# Designing a nanobody against Flavobacterium CbpM

The target was the chaperone modulator CbpM from Flavobacterium, possibly just one domain of it.

Target sequence: MENTELIIVEVFCAEYRVEPALIEELNEFGLIDFVQTNGQNYIHSDHLRQIEKIIQFHNELNINKEGIEVILDLLERINTANQHAKYLQDKLRLYE

Its binding site was mostly helical, a mixture of charged, polar and hydrophobic side chains, and the nanobody (VHH) met it with all three CDR loops.

Starting nanobody: EVQLVESGGGLVQPGGSLRLSCAASGRRSSLNIRGWFRQAPGQEREFVALIFVEYGSTDYSDSAKGRFTISRDNAKNTVYLQMNSLKPEDTGVYFCAAQSGLLGSTDYWGQGTQVTVSS

Predicted starting complex, target first:
Amino acid sequence: MENTELIIVEVFCAEYRVEPALIEELNEFGLIDFVQTNGQNYIHSDHLRQIEKIIQFHNELNINKEGIEVILDLLERINTANQHAKYLQDKLRLYE
Amino acid sequence: EVQLVESGGGLVQPGGSLRLSCAASGRRSSLNIRGWFRQAPGQEREFVALIFVEYGSTDYSDSAKGRFTISRDNAKNTVYLQMNSLKPEDTGVYFCAAQSGLLGSTDYWGQGTQVTVSS
Repeated sequence: MENTELIIVEVFCAEYRVEPALIEELNEFGLIDFVQTNGQNYIHSDHLRQIEKIIQFHNELNINKEGIEVILDLLERINTANQHAKYLQDKLRLYE
Repeated sequence: EVQLVESGGGLVQPGGSLRLSCAASGRRSSLNIRGWFRQAPGQEREFVALIFVEYGSTDYSDSAKGRFTISRDNAKNTVYLQMNSLKPEDTGVYFCAAQSGLLGSTDYWGQGTQVTVSS
């Protein structure tokens, strides 16, 4: 995969056919973080998959930004529970 | 938007103690795994301690076991590192870290607080 590192927000919106107002709203709400350089806003390429998922929740599933925040929180809690289960499993293996 | 702010570093004599604090702020509060890392000059950043905030489970590096204790105050959204029996090799910049699902497994870092152990 080509690693561009930073994508101009306007280019992202055009490429993914996303309204610029939505991306600005998601940034102001805190779901998307911009990198600001020389008066331009960028999206880091490492975050594209998560941002695509957020947009899909909003545009395809009609979930508002407040609902998306809850969903992401729950997904993080699930991931943490899985990591904690692995931590506990590793601790039990010390008795084998 | 998440911000981690370390405090409590300083200069201390060998055998002394310090308590580091890491306050988290920002819109997202699902920082379920918190930790401390440190970096000595010319060295890679190394793991010190972690805590599963919701569960209370902790883990430590070999160099930290028995001397350092990670703990939390969920009401203040703050984690602590109590460092006892400090040695010169503990000198370095201590960073707190937090996990977010948006950015992978360890996504937020504080700016660091200097700990210097010297006589």

Every structure and binding outcome described here came from computation, and none was measured. Residues are numbered sequentially along each chain, without an antibody numbering scheme. Mutations were always in the binder, and each mutant was compared with the parent sequence, meaning the best design up to that point.

## CDR3 and the charged contacts of CDR2

The first mutation was L103→W in CDR3, where the leucine had no stable contact with the target. It seemed to leave predicted affinity intact, and the parent sequence was kept. The tryptophan lay against target Q50 and K53, but reaching them brought no evident benefit.

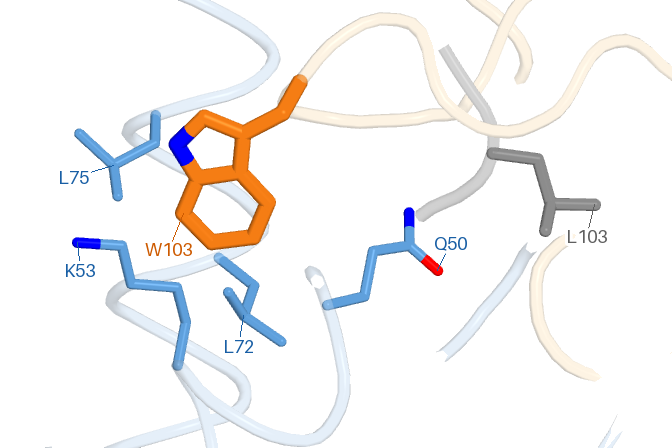
L103→W near target Q50, K53, L72 and L75, with the old binder overlaid on the new pose and, as in all close-ups, the old side chain gray, the new one orange and target residues blue. Here and below, any dashes link polar atoms that lie close in one sampled model; the text goes by what most predictions agree on, which may be fewer bonds.

In R28→Y/S57→N/D59→K, CDR1's R28 had only grazed target L31, E69 and L72. In CDR2, S57 had hydrogen-bonded to target H84 and rested on Y87, while D59 had formed a salt bridge with target K91. According to the prediction, the mutant was worse at holding the target, and it was dropped. No reliable pose emerged. A lysine facing K91 might have been repelled, though any of the three mutations could have contributed.

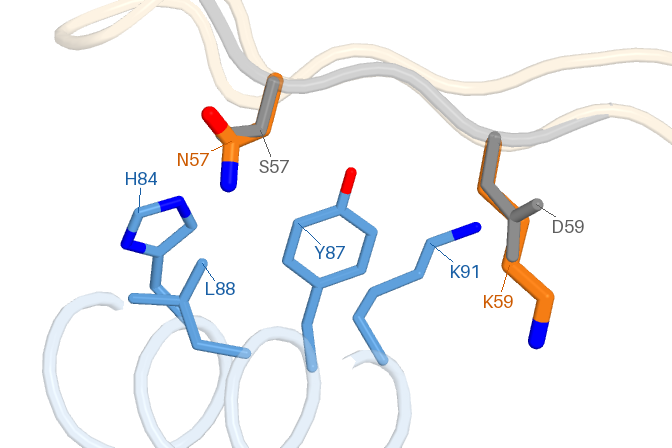
S57→N/D59→K overlaid on the earlier design's pose, near target H84, Y87, L88 and K91.

D59→W changed only the aspartate paired with target K91. Relative to the parent sequence, computed affinity was lowered, so D59 stayed. The complex could not be modelled with confidence. Tryptophan, like lysine, cannot supply a negative charge, and its bulk may also have been hard to accommodate.

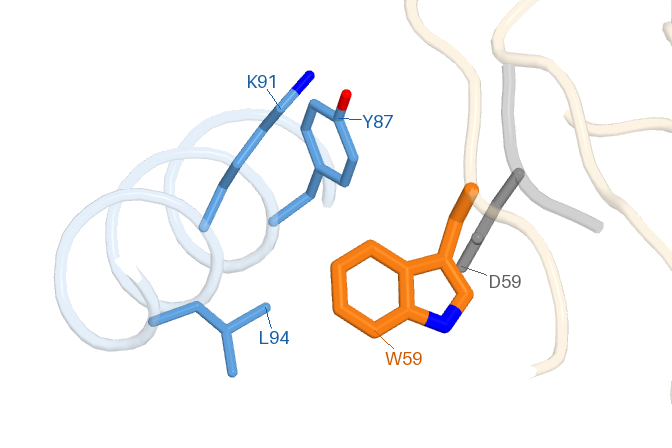
D59→W beside target Y87, K91 and L94.

E54→D shortened the CDR2 side chain that formed a salt bridge with target R77. Predicted affinity turned out about unchanged, and E54 was retained. The aspartate made no lasting contact, which suggested that this bridge was worth little, as is common for ion pairs exposed to water.

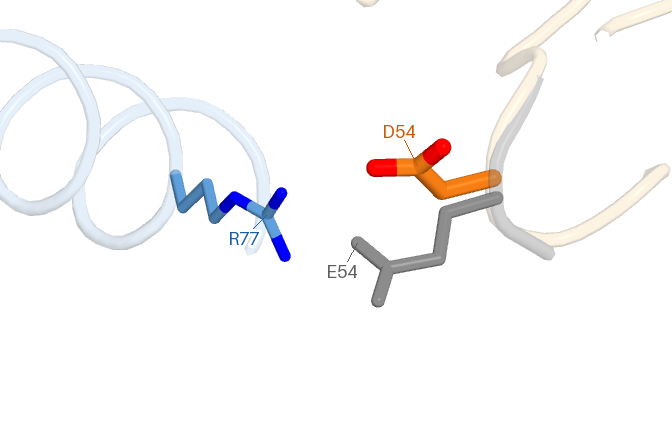
E54→D beside target R77.

## The helical face from target E69 to Y87

G101→A added a methyl group to a CDR3 residue that had only brushed target E76. It tended to improve modelled binding, and the mutant became the parent sequence. A101 hydrogen-bonded to E76 through its backbone and packed against target N79. Alanine probably filled a small gap while making the loop less flexible.

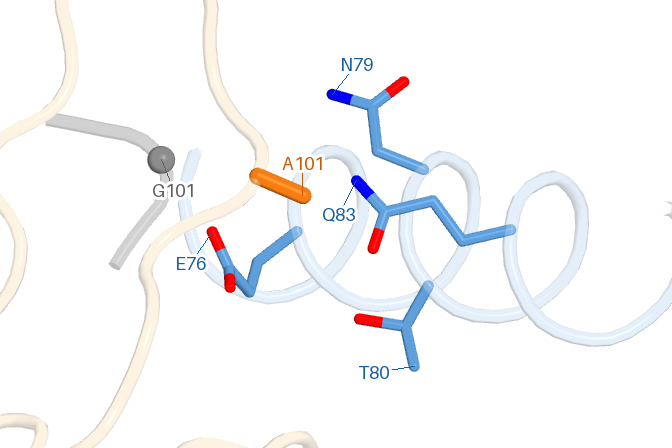
G101→A near target E76, N79, T80 and Q83, with the old binder overlaid on the new pose.

R27→L/I33→A/A101→E altered that alanine and two CDR1 residues. R27 had formed a salt bridge with target E69, hydrogen-bonded to the backbone of F29 and lain against F29 and G30; I33 had rested on target T80. The combination seemed to diminish predicted affinity sharply and was discarded. It gave no trustworthy pose. Losing the arginine's contacts, shrinking I33 and placing an acid near target E76 were all plausible causes that could not be separated.

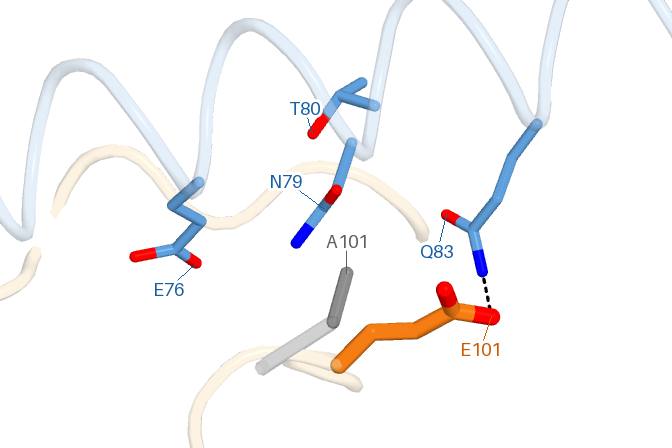
A101→E beside target E76, N79, T80 and Q83.

Y55→H replaced the CDR2 tyrosine that lay against target A81 and H84. The prediction made this mutant far worse at holding the target, so Y55 stayed. With no dependable pose, the reason could only be inferred: histidine's smaller, more polar ring may have covered this patch poorly.

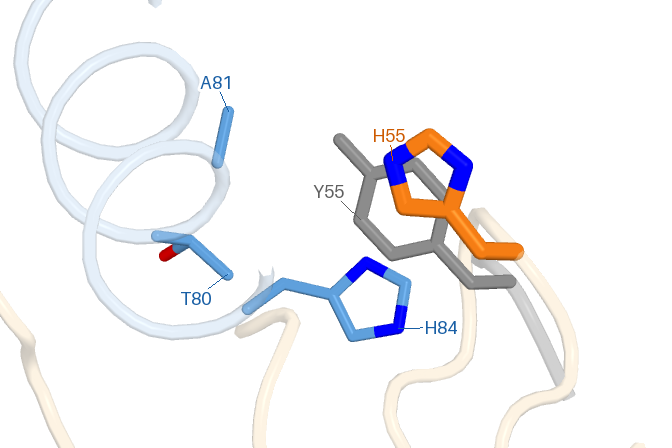
Y55→H beside target T80, A81 and H84.

N32→F/S57→M/S100→R changed one residue in each loop. N32 had touched target T80, S57 had hydrogen-bonded to target H84 and contacted both H84 and Y87, and S100 had hydrogen-bonded to target E76. Against the parent sequence, expected affinity was lowered, and the set was not kept. Its pose was uncertain. Three small polar residues had all grown, so crowding or lost hydrogen bonds were possible, but this mutant alone could not say where.

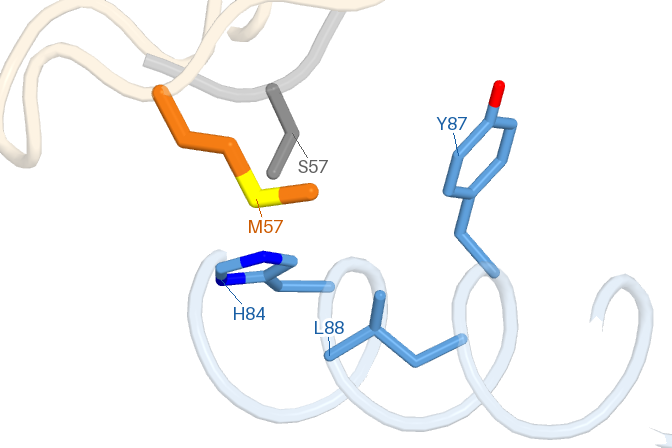
S57→M beside target H84, Y87 and L88.

## Backbone and side-chain contacts in CDR2 and CDR3

T58→R changed a CDR2 residue whose backbone hydrogen-bonded to target Y87. Computed affinity came out about the same, and T58 remained. Arginine kept the bond, and binder L102 picked up a contact with target Q50. A contact made through the backbone probably depended little on the side chain.

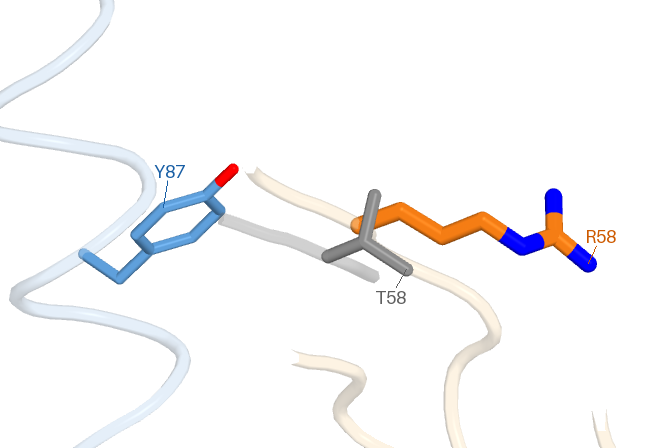
T58→R beside target Y87.

L102→E put an acid in place of the CDR3 leucine that packed against target L75 and E76. It tended to leave predicted binding alone and was not adopted. The glutamate formed a salt bridge with target K53, a hydrogen bond to N79 and a backbone hydrogen bond to E76, while binder R28 paired with target D73. These polar gains may only have offset the lost hydrophobic packing and the cost of taking a charge out of water.

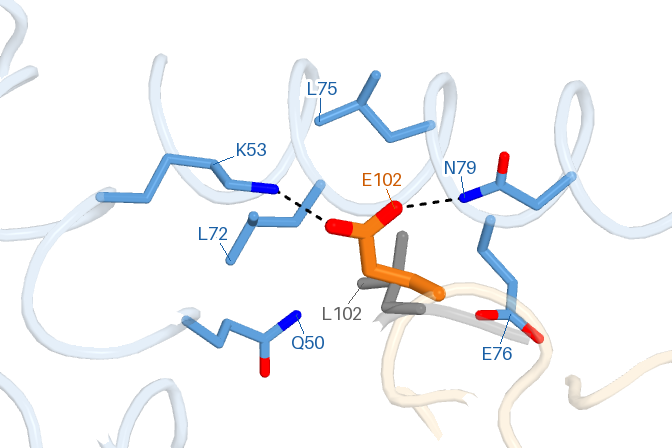
L102→E among target Q50, K53, L72, L75, E76 and N79.

S105→G removed a CDR3 side chain that had no persistent contact with the target. Modelled affinity appeared intact, and the parent sequence stood. Glycine made no stable contact either, consistent with a position outside the interface.

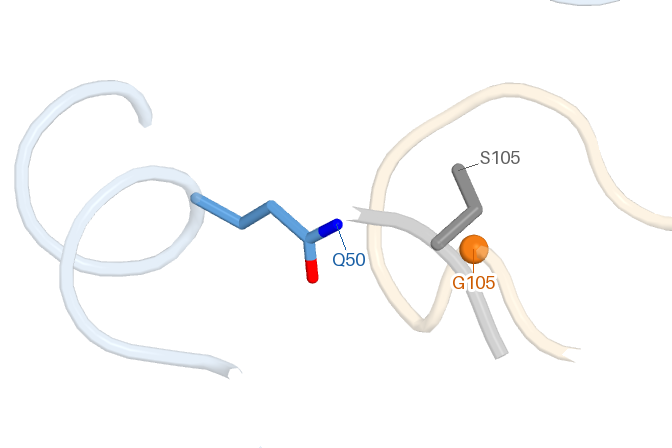
S105→G with target Q50.

## CDR2 and CDR1 along target E76 to H84

Y55→R returned to the tyrosine resting on target A81 and H84. According to the prediction, the binder became far worse at holding the target, and the mutation was rejected. It yielded no credible pose. Together with the histidine result, this suggested that the patch favored a broad, uncharged aromatic ring over a more polar or charged group.

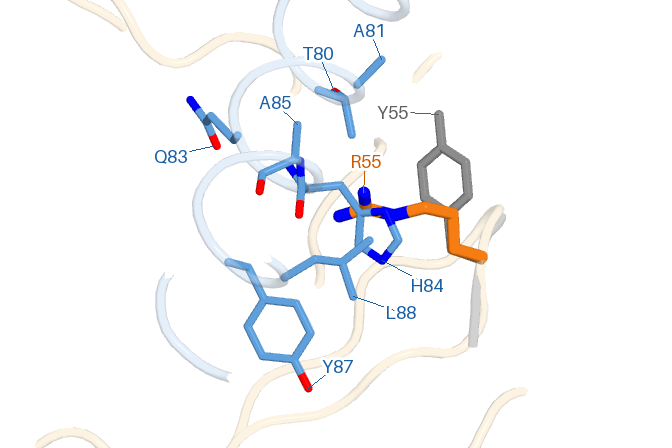
Y55→R overlaid on the earlier design's pose, near target T80, A81, Q83, H84 and Y87.

N32→F was next made alone, at the CDR1 asparagine touching target T80. Predicted affinity was raised relative to the parent sequence, and the mutation was carried forward with A101. F32 packed against target E76, perhaps covering the nonpolar stem of that side chain. Binder L31 also gained contact with target R77, and A101 with target Q83. The earlier loss with N32→F/S57→M/S100→R therefore probably arose from one or both serine mutations, or from the combination.

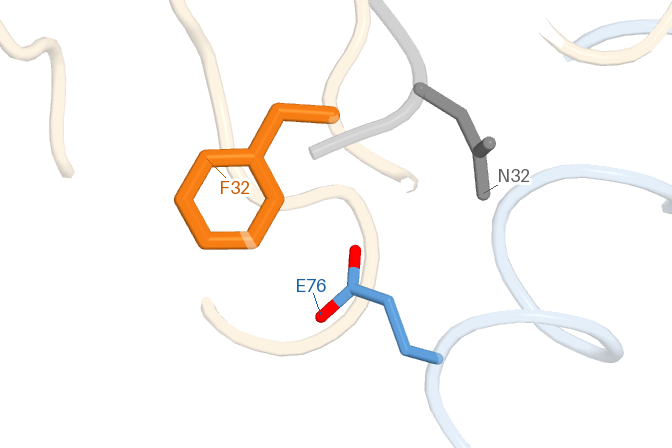
N32→F beside target E76, with the old binder overlaid on the new pose.

## CDR3 between target H47 and N79

L103→W was tried again, now that the leucine lay against target H47 and Q50. Computed affinity turned out essentially unchanged, so the leucine stayed. The tryptophan contacted only Q50, and binder R27 lost its packing on target F29. Extra bulk alone again seemed to offer nothing.

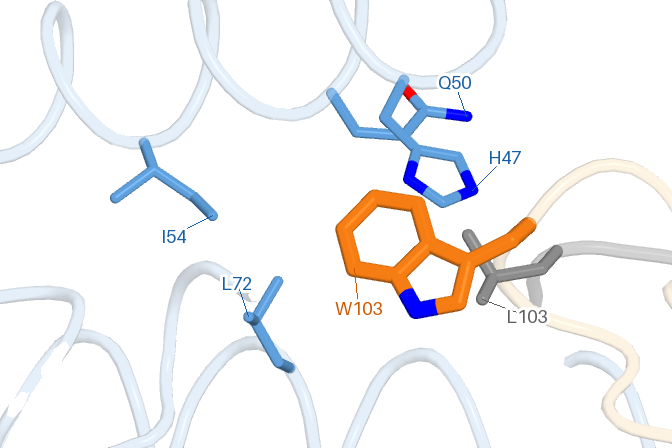
L103→W near target H47, Q50, I54 and L72.

L31→S/L103→W/G104→P combined that tryptophan with two other mutations. Binder L31, in CDR1, had packed against target D73, E76 and R77, and L103 against H47 and Q50, while G104 had no stable contact. The trio tended to improve predicted binding and became the parent sequence. W103 now reached the hydrophobic target residues I51 and I54 as well as H47 and Q50. New backbone hydrogen bonds joined S31 to target T80, P104 to H47 and A101 to N79, and L102 gained contact with target L72. Proline may have held the loop in a shape that seated the tryptophan, but neither it nor the serine was tested alone.

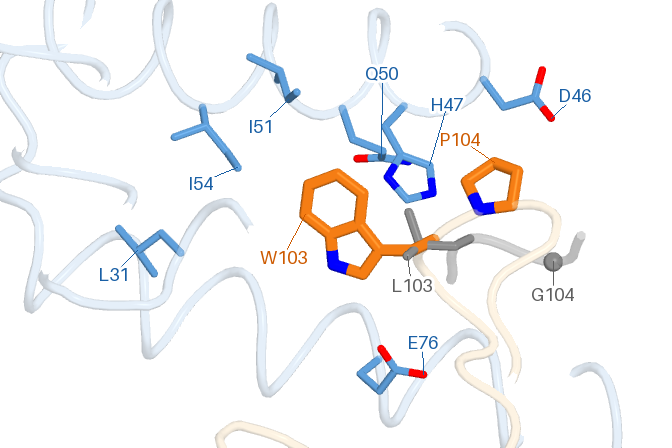
L103→W/G104→P near target D46, H47, Q50, I51 and I54.

L102→F enlarged the leucine that now packed against target Q50, L72, L75 and E76 and hydrogen-bonded to E76 through its backbone. It seemed to enhance predicted affinity greatly and was carried forward. F102 kept all those contacts and added a backbone hydrogen bond to Q50. In CDR1, R28 gained a hydrogen bond to the backbone of target G30 and packing on E69, and S30 bonded to target R77. The ring probably filled the space beside the two target leucines more completely, helping the rest of the binder settle.

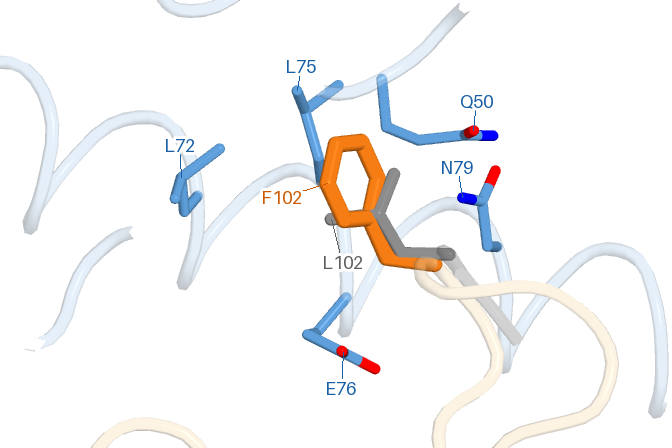
L102→F among target Q50, L72, L75, E76 and N79.

P104→H replaced the proline that lay against target D46 and Q50 and made a backbone hydrogen bond to H47. The mutant was predicted to be far worse at holding the target, so P104 stayed. Histidine made only a hydrogen bond to Q50. Although A101 gained contact with target Q83, binder R28 lost its packing on target E69, and S31 on R77. Effects so far away suggested that proline helped set the whole binder's position.

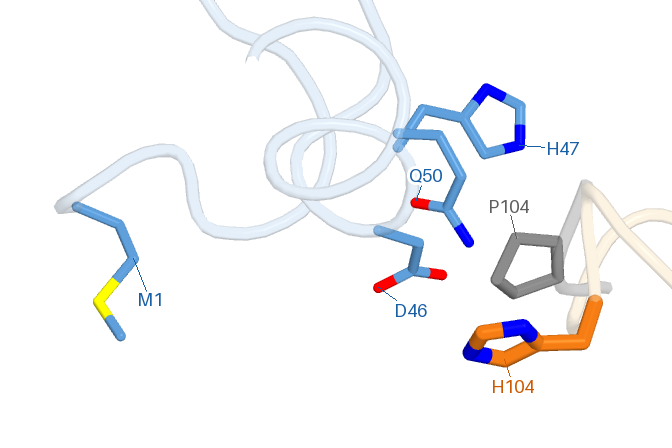
P104→H near target M1, D46, H47 and Q50.

In S31→N/I33→T/F102→L, S31 had rested on target R77 and I33 on Q83, while F102 had packed against target Q50, L72, L75 and E76, with backbone bonds to Q50 and E76. Relative to the parent sequence, modelled affinity was greatly lowered, and the mutant was set aside. N31 kept the R77 contact and hydrogen-bonded to target D73, but T33 only skimmed T80 and Q83, and L102 lacked the bond to Q50. Binder R28 lost its salt bridge to target E69 and its packing on E69 and D73. Reversing L102→F was a likely contributor, though the CDR1 mutations may have shared the cost.

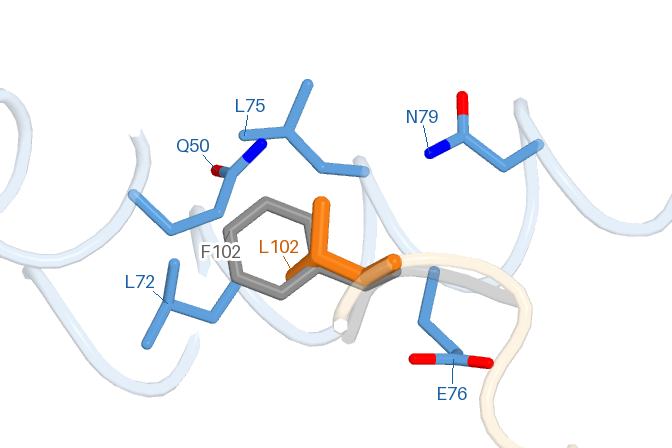
F102→L among target Q50, L72, L75, E76 and N79.

## The interface as a whole

The best design carried L31→S/N32→F/G101→A/L102→F/L103→W/G104→P. It was predicted to bind far better than the starting nanobody, with a confidently modelled interface.

Final nanobody: EVQLVESGGGLVQPGGSLRLSCAASGRRSSSFIRGWFRQAPGQEREFVALIFVEYGSTDYSDSAKGRFTISRDNAKNTVYLQMNSLKPEDTGVYFCAAQSAFWPSTDYWGQGTQVTVSS

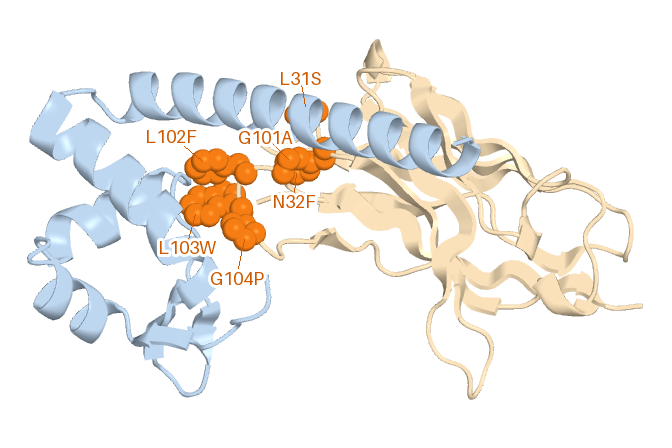
The whole final complex, with the target pale blue, the binder pale orange and the side chains that differ from the start as orange spheres.

The predictions favored a compact, largely hydrophobic CDR3 tip: alanine at 101 against target N79 and T80, phenylalanine at 102 against target L72 and L75, and proline at 104 beside target D46 and H47. Tryptophan at 103 reached target I51 and I54, but was part of a gain only alongside S31 and P104.

Along the helical face, they favored phenylalanine at binder 32 over target E76 and tyrosine at 55 over target A81 and H84. The best design also kept R27 and R28 paired with target E69, I33 against Q83, F52 across Q83, H84 and Y87, and small hydrogen-bonding serines at 57 and 100, although none of these was tested singly. Aspartate remained the preferred residue at 59, even though it ended up against target Y87 without its original salt bridge.

The predictions argued against histidine or arginine at binder 55, histidine at 104 and tryptophan at 59. The mutations tried at 54, 58 and 105 made little difference, as did adding polar contacts through glutamate at 102. Overall, they favored well-fitted nonpolar side chains and backbone hydrogen bonds from CDR3 over additional charge pairs.